# Side-chain replacements in a minibinder for a thiamine-binding domain protein

The target is a thiamine-binding protein domain-containing protein from Bacillota, or possibly one domain of it. The site spans several strands and their neighboring loops and helices, which a 94-residue minibinder meets mainly through helices 3 and 4.

Target sequence: MKVCELTLVPLGQGTSCSKYVAGALDSIKDMEGIQYELNPMGTVIAAEELSTLYKAIEIMQESVFKKGANRVYSVIKIDDRRDKERDFHEKIKSVEEKLEK

Starting binder: SATRRLLRETIALARAFADKYLPEVRPRVDRAQRAFDDGDVPEAEAAEAVLEVAAQFVAYIGVEFLKNGEGNADLKSYAERFTDAIERGLDMLQ

Co-folded model of the target and the binder:
Amino acid sequence: MKVCELTLVPLGQGTSCSKYVAGALDSIKDMEGIQYELNPMGTVIAAEELSTLYKAIEIMQESVFKKGANRVYSVIKIDDRRDKERDFHEKIKSVEEKLEK
Amino acid sequence: SATRRLLRETIALARAFADKYLPEVRPRVDRAQRAFDDGDVPEAEAAEAVLEVAAQFVAYIGVEFLKNGEGNADLKSYAERFTDAIERGLDMLQ
Repeated sequence: MKVCELTLVPLGQGTSCSKYVAGALDSIKDMEGIQYELNPMGTVIAAEELSTLYKAIEIMQESVFKKGANRVYSVIKIDDRRDKERDFHEKIKSVEEKLEK
Repeated sequence: SATRRLLRETIALARAFADKYLPEVRPRVDRAQRAFDDGDVPEAEAAEAVLEVAAQFVAYIGVEFLKNGEGNADLKSYAERFTDAIERGLDMLQ
């Protein structure tokens, strides 16, 4: 299971971050081979195949440009775990339990 | 220096946002402040720290927008100020 935390920051005049985040999520909502969740750490995307994960990231980043951005600063954090078998919900729960409350 | 001033401003902005909207992350901001107080931080590391802090807080604000709606002018102001910090930090890494 490969898990990504993705932050997309449109740069330039007067942008609403939630509009771009919602649009990016909408762009991958029907994509096969991924799961995703919005949490306090940002958008989390999981896929069994690394190529599928990168494709989702590409689609999401392109969606920001399609909505009118001319420059995007992206932060992509990937945990590619192959030493243990975990499902998406177990990985998300572990991340949430480590967050300060 | 301009870069160190930007980092100081970015940390202050993060503290203000955390106190108002997300007090559980305030200890992380305090740790970043203490690390910055060392005064030995190279310019490139300071610019990189600006990017890391600002991008993380843009992500926090994105979540708050989805919870509270895009009409919140205060959240928009924070988002614009952190985005400005990212643009300035990127310029300093040129």

All structures and changes in binding here come from computation, and none is measured. Each variant is built on and compared with the working design, the best so far, which is initially the starting binder.

## 1. L51M

Binder L51, in helix 3, rests against target Y73. How does the L51M variant bind compared with the working design?

Result: It is predicted to bind about as tightly, and L51 stays. Methionine also reaches Y73, so either hydrophobic side chain seems able to cover this ring.

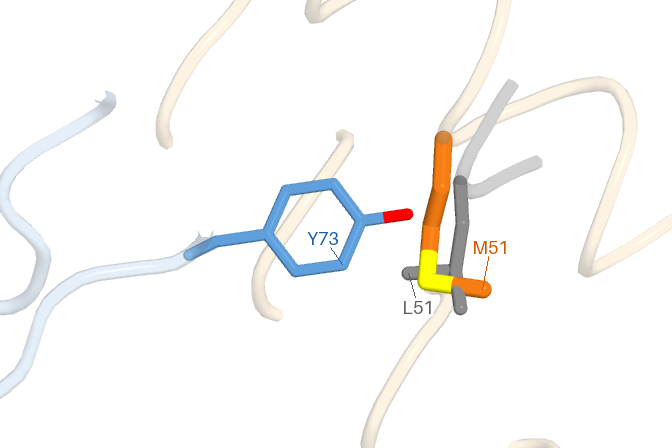
L51M beside target Y73, with the old side chain gray, the new one orange and the target residue blue. Dashes in these pictures mark polar contacts in a single prediction; the discussion ignores those that don't recur across predictions.

## 2. A55L

Binder A55, a turn further along, also touches target Y73. Is A55L tolerated without loss of affinity?

Result: No, predicted affinity is lost, and A55 stays. Leucine reaches target Y73 and V75, but binder L51 leaves Y73 and binder V58 leaves target V9. Its branched bulk may prop its neighbors away from the strands.

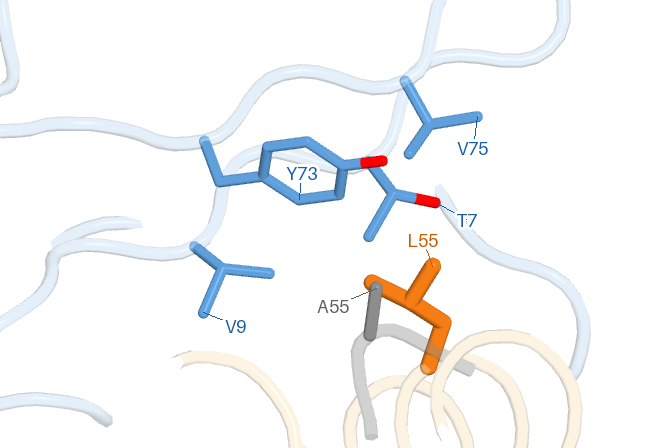
A55L with target T7, V9, Y73 and V75.

## 3. A55S

A55S adds a hydroxyl to the small side chain beside target Y73. Which bin fits: stronger binder, weaker binder or no change?

Result: No change is predicted, so alanine remains. Serine only grazes target T7, Y73 and V75, while binder L66 gains contact with target A22. Serine is probably small enough to avoid crowding.

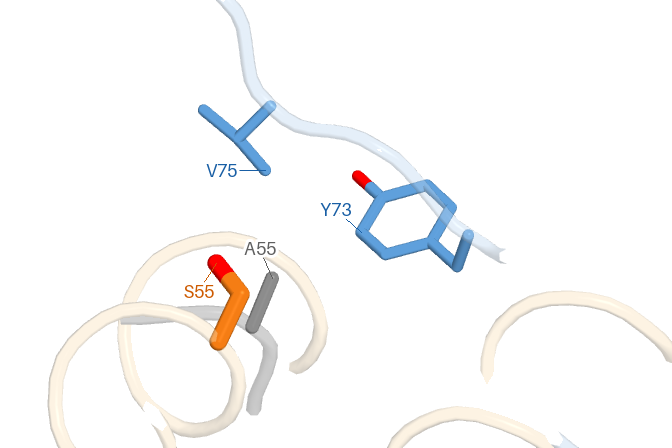
A55S with target Y73 and V75.

## 4. A55E

A55E trades the same methyl group against target Y73 for a longer, acidic side chain. True or false: this variant would outperform the working design?

Result: False, the two are predicted to roughly tie, and A55 stays. Glutamate hydrogen-bonds to Y73 and lies against target V75. Binder V63 and L66 gain packing contacts while F65, T83 and E87 lose some, perhaps an even exchange. Size alone therefore seems not to explain leucine's result; shape or polarity may matter.

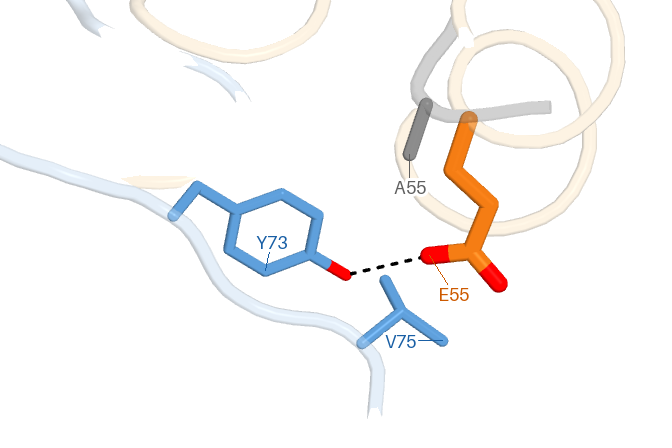
A55E with target Y73 and V75.

## 5. Q56R

Binder Q56, in helix 3, makes only glancing contact with target M41 and K77. How does the Q56R variant bind compared with the working design?

Result: It is predicted to bind more tightly, and R56 is carried forward. Arginine forms a salt bridge with target E5. That attraction apparently outweighs the cost of approaching the positive charge of target K77.

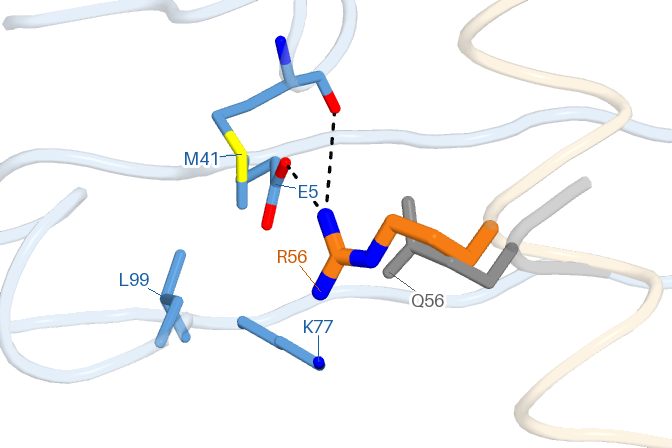
Q56R with target E5, M41, K77 and L99.

## 6. A59H

Binder A59, in helix 3, sits against target T7. Is the much larger side chain of A59H tolerated without loss of affinity?

Result: Yes, and predicted affinity even improves, so H59 joins the working design. Histidine fits against target T7, M41 and G42 and hydrogen-bonds to the backbone of N39 and G42. Its ring probably fills spare room while pairing with exposed backbone groups. Elsewhere, binder R31 gains a hydrogen bond to the backbone of target K101, and binder L66 meets target S18.

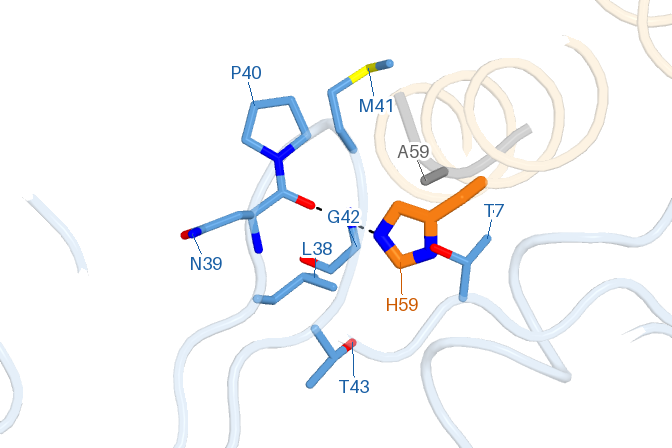
A59H with target T7 and the stretch from L38 to T43.

## 7. Y60V

Binder Y60, in helix 3, leans on target P40, and their backbones share a hydrogen bond. Does Y60V belong under stronger binder, weaker binder or no change?

Result: Weaker binder, by prediction, so Y60 stays. Valine touches target M41 but gives up the P40 interactions, and binder F57 loses contact with M41. Aromatic rings stack well on proline, and a short, β-branched side chain probably cannot preserve that arrangement.

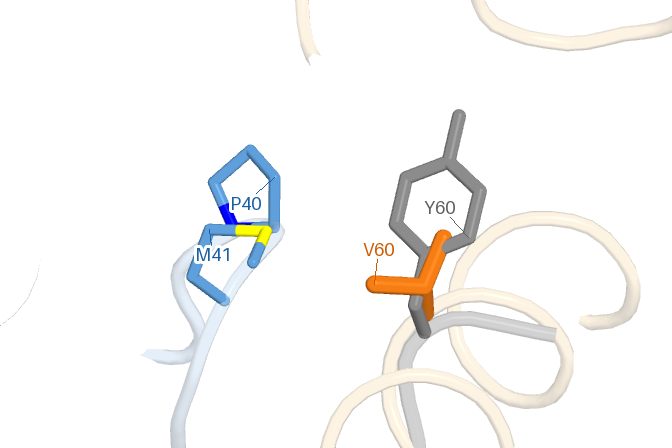
Y60V with target P40 and M41.

## 8. R56V

Binder R56 now pairs with target E5 near K77, lies along M41 and hydrogen-bonds to the M41 backbone. True or false: the R56V variant would outperform the working design?

Result: False, it is predicted to underperform, and R56 stays. Valine still touches M41 but has neither the salt bridge nor the hydrogen bond, the likely cause. Binder V25 gains contact with M41 as F57 loses it, and binder Y60 loses its backbone bond to target P40.

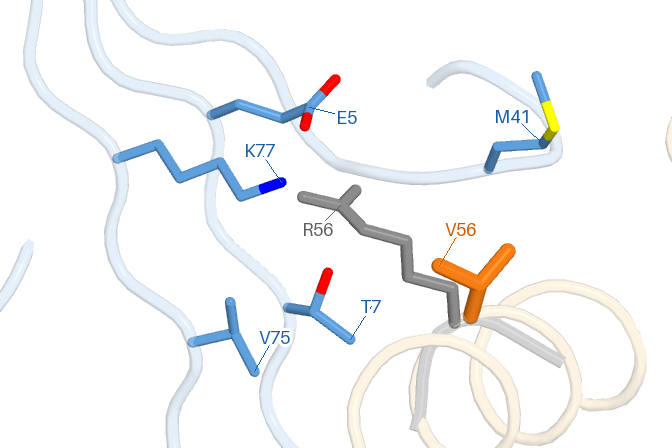
R56V with target E5, T7, M41, V75 and K77.

## 9. F65Q

Binder F65, late in helix 3, just brushes target S18. How does the F65Q variant bind compared with the working design?

Result: Its computed binding is tighter, and Q65 is carried forward. Glutamine settles against S18 and hydrogen-bonds to the backbone of target T15, C17 and S18, although binder T83 slips from target L11. An amide can both donate and accept hydrogen bonds, which likely suits this loop-to-helix junction better than a nonpolar ring.

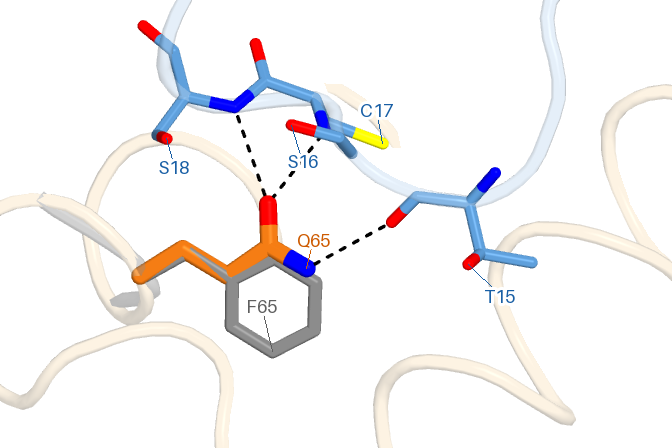
F65Q with target T15, S16, C17 and S18.

## 10. L90A

Binder L90, in helix 4, contacts target R71 and Y73. Is L90A tolerated without loss of affinity?

Result: Yes, with predicted affinity essentially unchanged; L90 stays. Alanine retains only Y73, but binder T83 and I86 gain contacts with target L11 and V9, respectively, which may compensate.

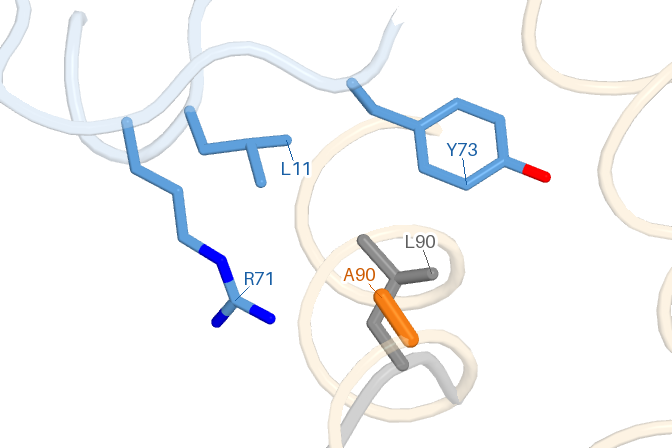
L90A with target L11, R71 and Y73.

## 11. R56T

R56T puts a short, polar side chain where the binder's arginine engages target E5 and M41. True or false: this variant would outperform the working design?

Result: False, it is predicted to underperform by a wide margin, and R56 stays. Threonine makes no lasting target contact, and packing is lost between binder E52, F57 and H59 and target V75, M41 and T7, respectively. Gains at binder E70, A79 and T83 do not make up for it. Like valine, threonine lacks arginine's reach and charge, and losing M41 too may explain the larger drop.

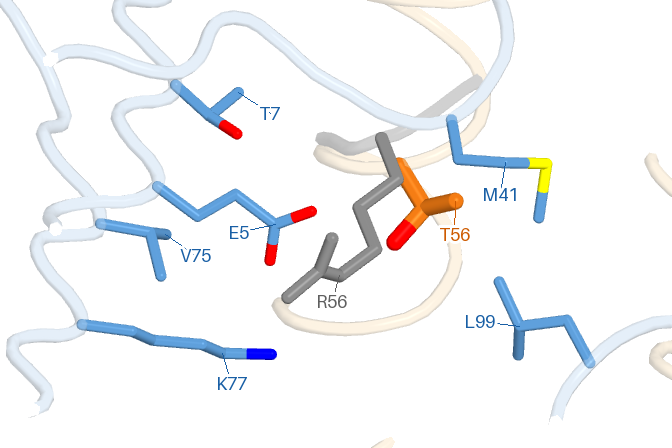
R56T with target E5, T7, M41, V75, K77 and L99.

## 12. E52Y

Binder E52, in helix 3, touches target V75 and forms a salt bridge with K77. Is E52Y tolerated without loss of affinity?

Result: No, modelled affinity falls, so E52 stays. Tyrosine lies along K77 and hydrogen-bonds to it, probably a poor substitute for a charge pair. The salt bridge between binder D91 and target R71 also disappears, while binder I86 gains contact with target V9.

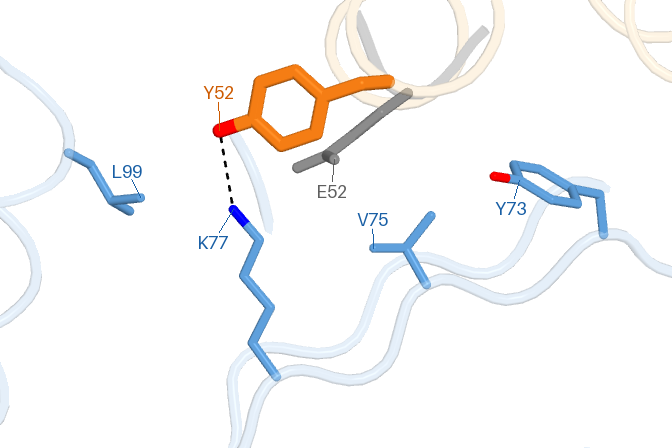
E52Y with target Y73, V75, K77 and L99.

## 13. T83M

Binder T83, in helix 4, now only skims target V9, P10 and L11. Which bin fits T83M: stronger binder, weaker binder or no change?

Result: No change is predicted, and T83 stays. Methionine reaches target P10 and C17, and binder R28, E80 and I86 gain contacts. However, binder Q65 loses its hydrogen bond to target T15, and binder E70 and K76 lose packing against the same loop, so the effects may cancel.

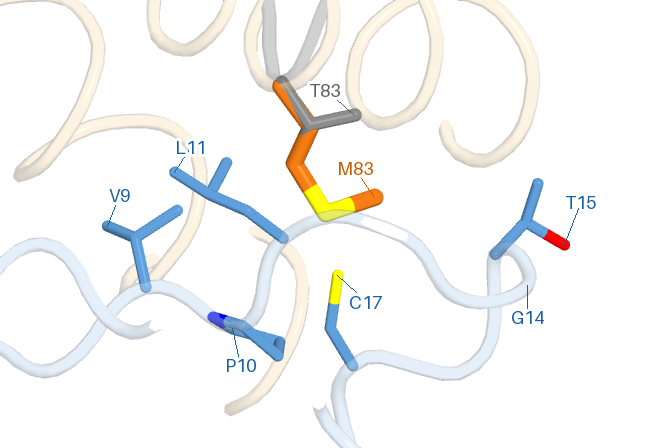
T83M with target V9, P10, L11, G14, T15 and C17.

## 14. E52V

E52V places a small hydrophobic side chain where the binder's glutamate meets target V75 and K77. True or false: this variant would outperform the working design?

Result: False, it is expected to bind more weakly, and E52 stays. Valine keeps the V75 contact, and binder I86 gains target V9, but the salt bridge is gone. Together with the tyrosine variant, this suggests that the negative charge matters here.

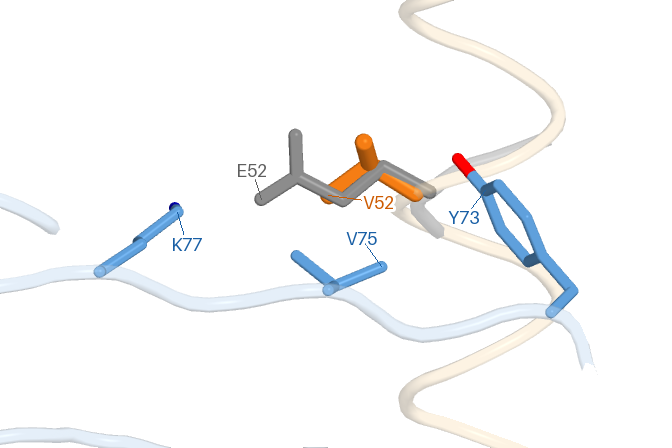
E52V with target Y73, V75 and K77.

## 15. E70D

Binder E70, in a loop, rests on target S16 and hydrogen-bonds to S16 and S18. How does the E70D variant bind compared with the working design?

Result: It is predicted to bind about equally, so E70 stays. Aspartate keeps the same contacts, and binder I86 gains target V9. The loop can apparently present a carboxylate to these serines from either side-chain length.

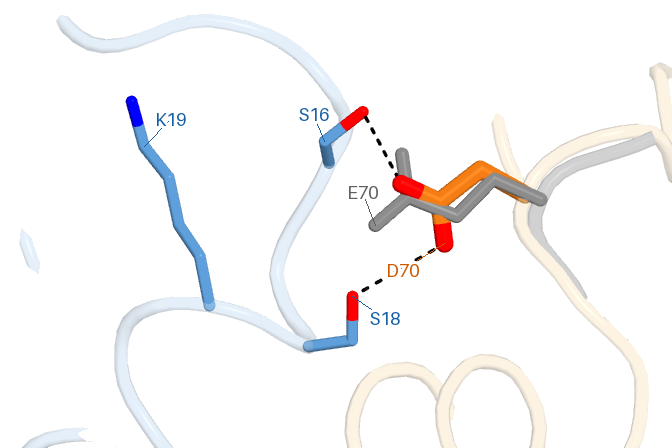
E70D with target S16, S18 and K19.

## 16. T83I

T83I keeps the β-branch but removes the hydroxyl of the binder threonine lying loosely beside target V9, P10 and L11. Is it tolerated without loss of affinity?

Result: Yes, with computed affinity about the same; T83 stays. Isoleucine contacts L11, while binder A79 and I86 reach target T15 and V9, respectively. The contacts do not explain why this brings no gain.

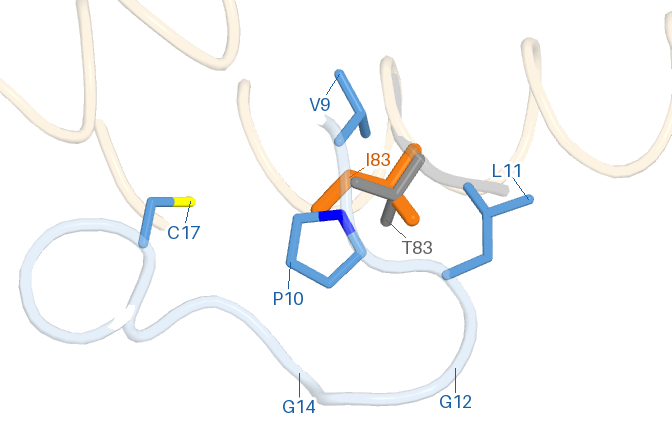
T83I with target V9, P10, L11, G12, G14 and C17.

## The resulting design

The best design overall carries Q56R, A59H and F65Q. It is predicted to bind far better than the starting binder, and its interface is modelled with confidence.

Final sequence: SATRRLLRETIALARAFADKYLPEVRPRVDRAQRAFDDGDVPEAEAAEAVLEVAARFVHYIGVEQLKNGEGNADLKSYAERFTDAIERGLDMLQ

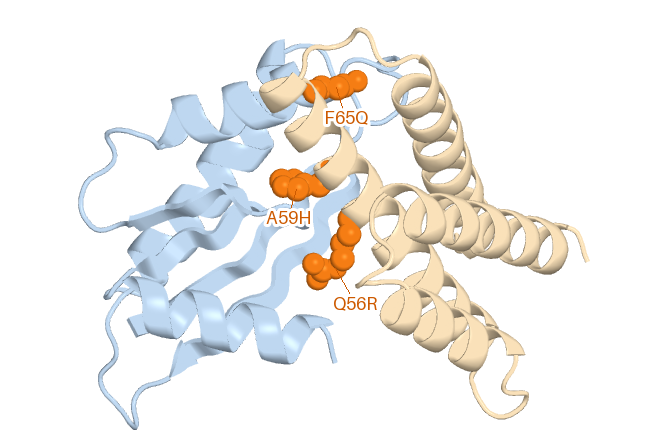
The whole final complex, with the target pale blue, the binder pale orange and the side chains changed by Q56R, A59H and F65Q as orange spheres.

## What this target wants from a binder

The predictions favor a helix 3 that matches the target's charges and exposed backbone. Binder position 56 calls for a long, positive side chain reaching target E5 and M41, and position 52 for an acid facing target K77. Histidine at 59 suits the target backbone at N39 and G42, glutamine at 65 suits the backbone around T15 to S18, and tyrosine at 60 covers target P40.

Binder A55, V58, I86 and L90 provide nonpolar contact around target V9, L11 and Y73. The replacements tried at binder positions 51, 70, 83 and 90 leave predicted binding about the same, as do serine and glutamate at 55, so extra contact alone is no assurance of a gain.

The predictions disfavor leucine at 55, valine at 60, uncharged replacements at 52 and short, neutral side chains at 56, especially threonine.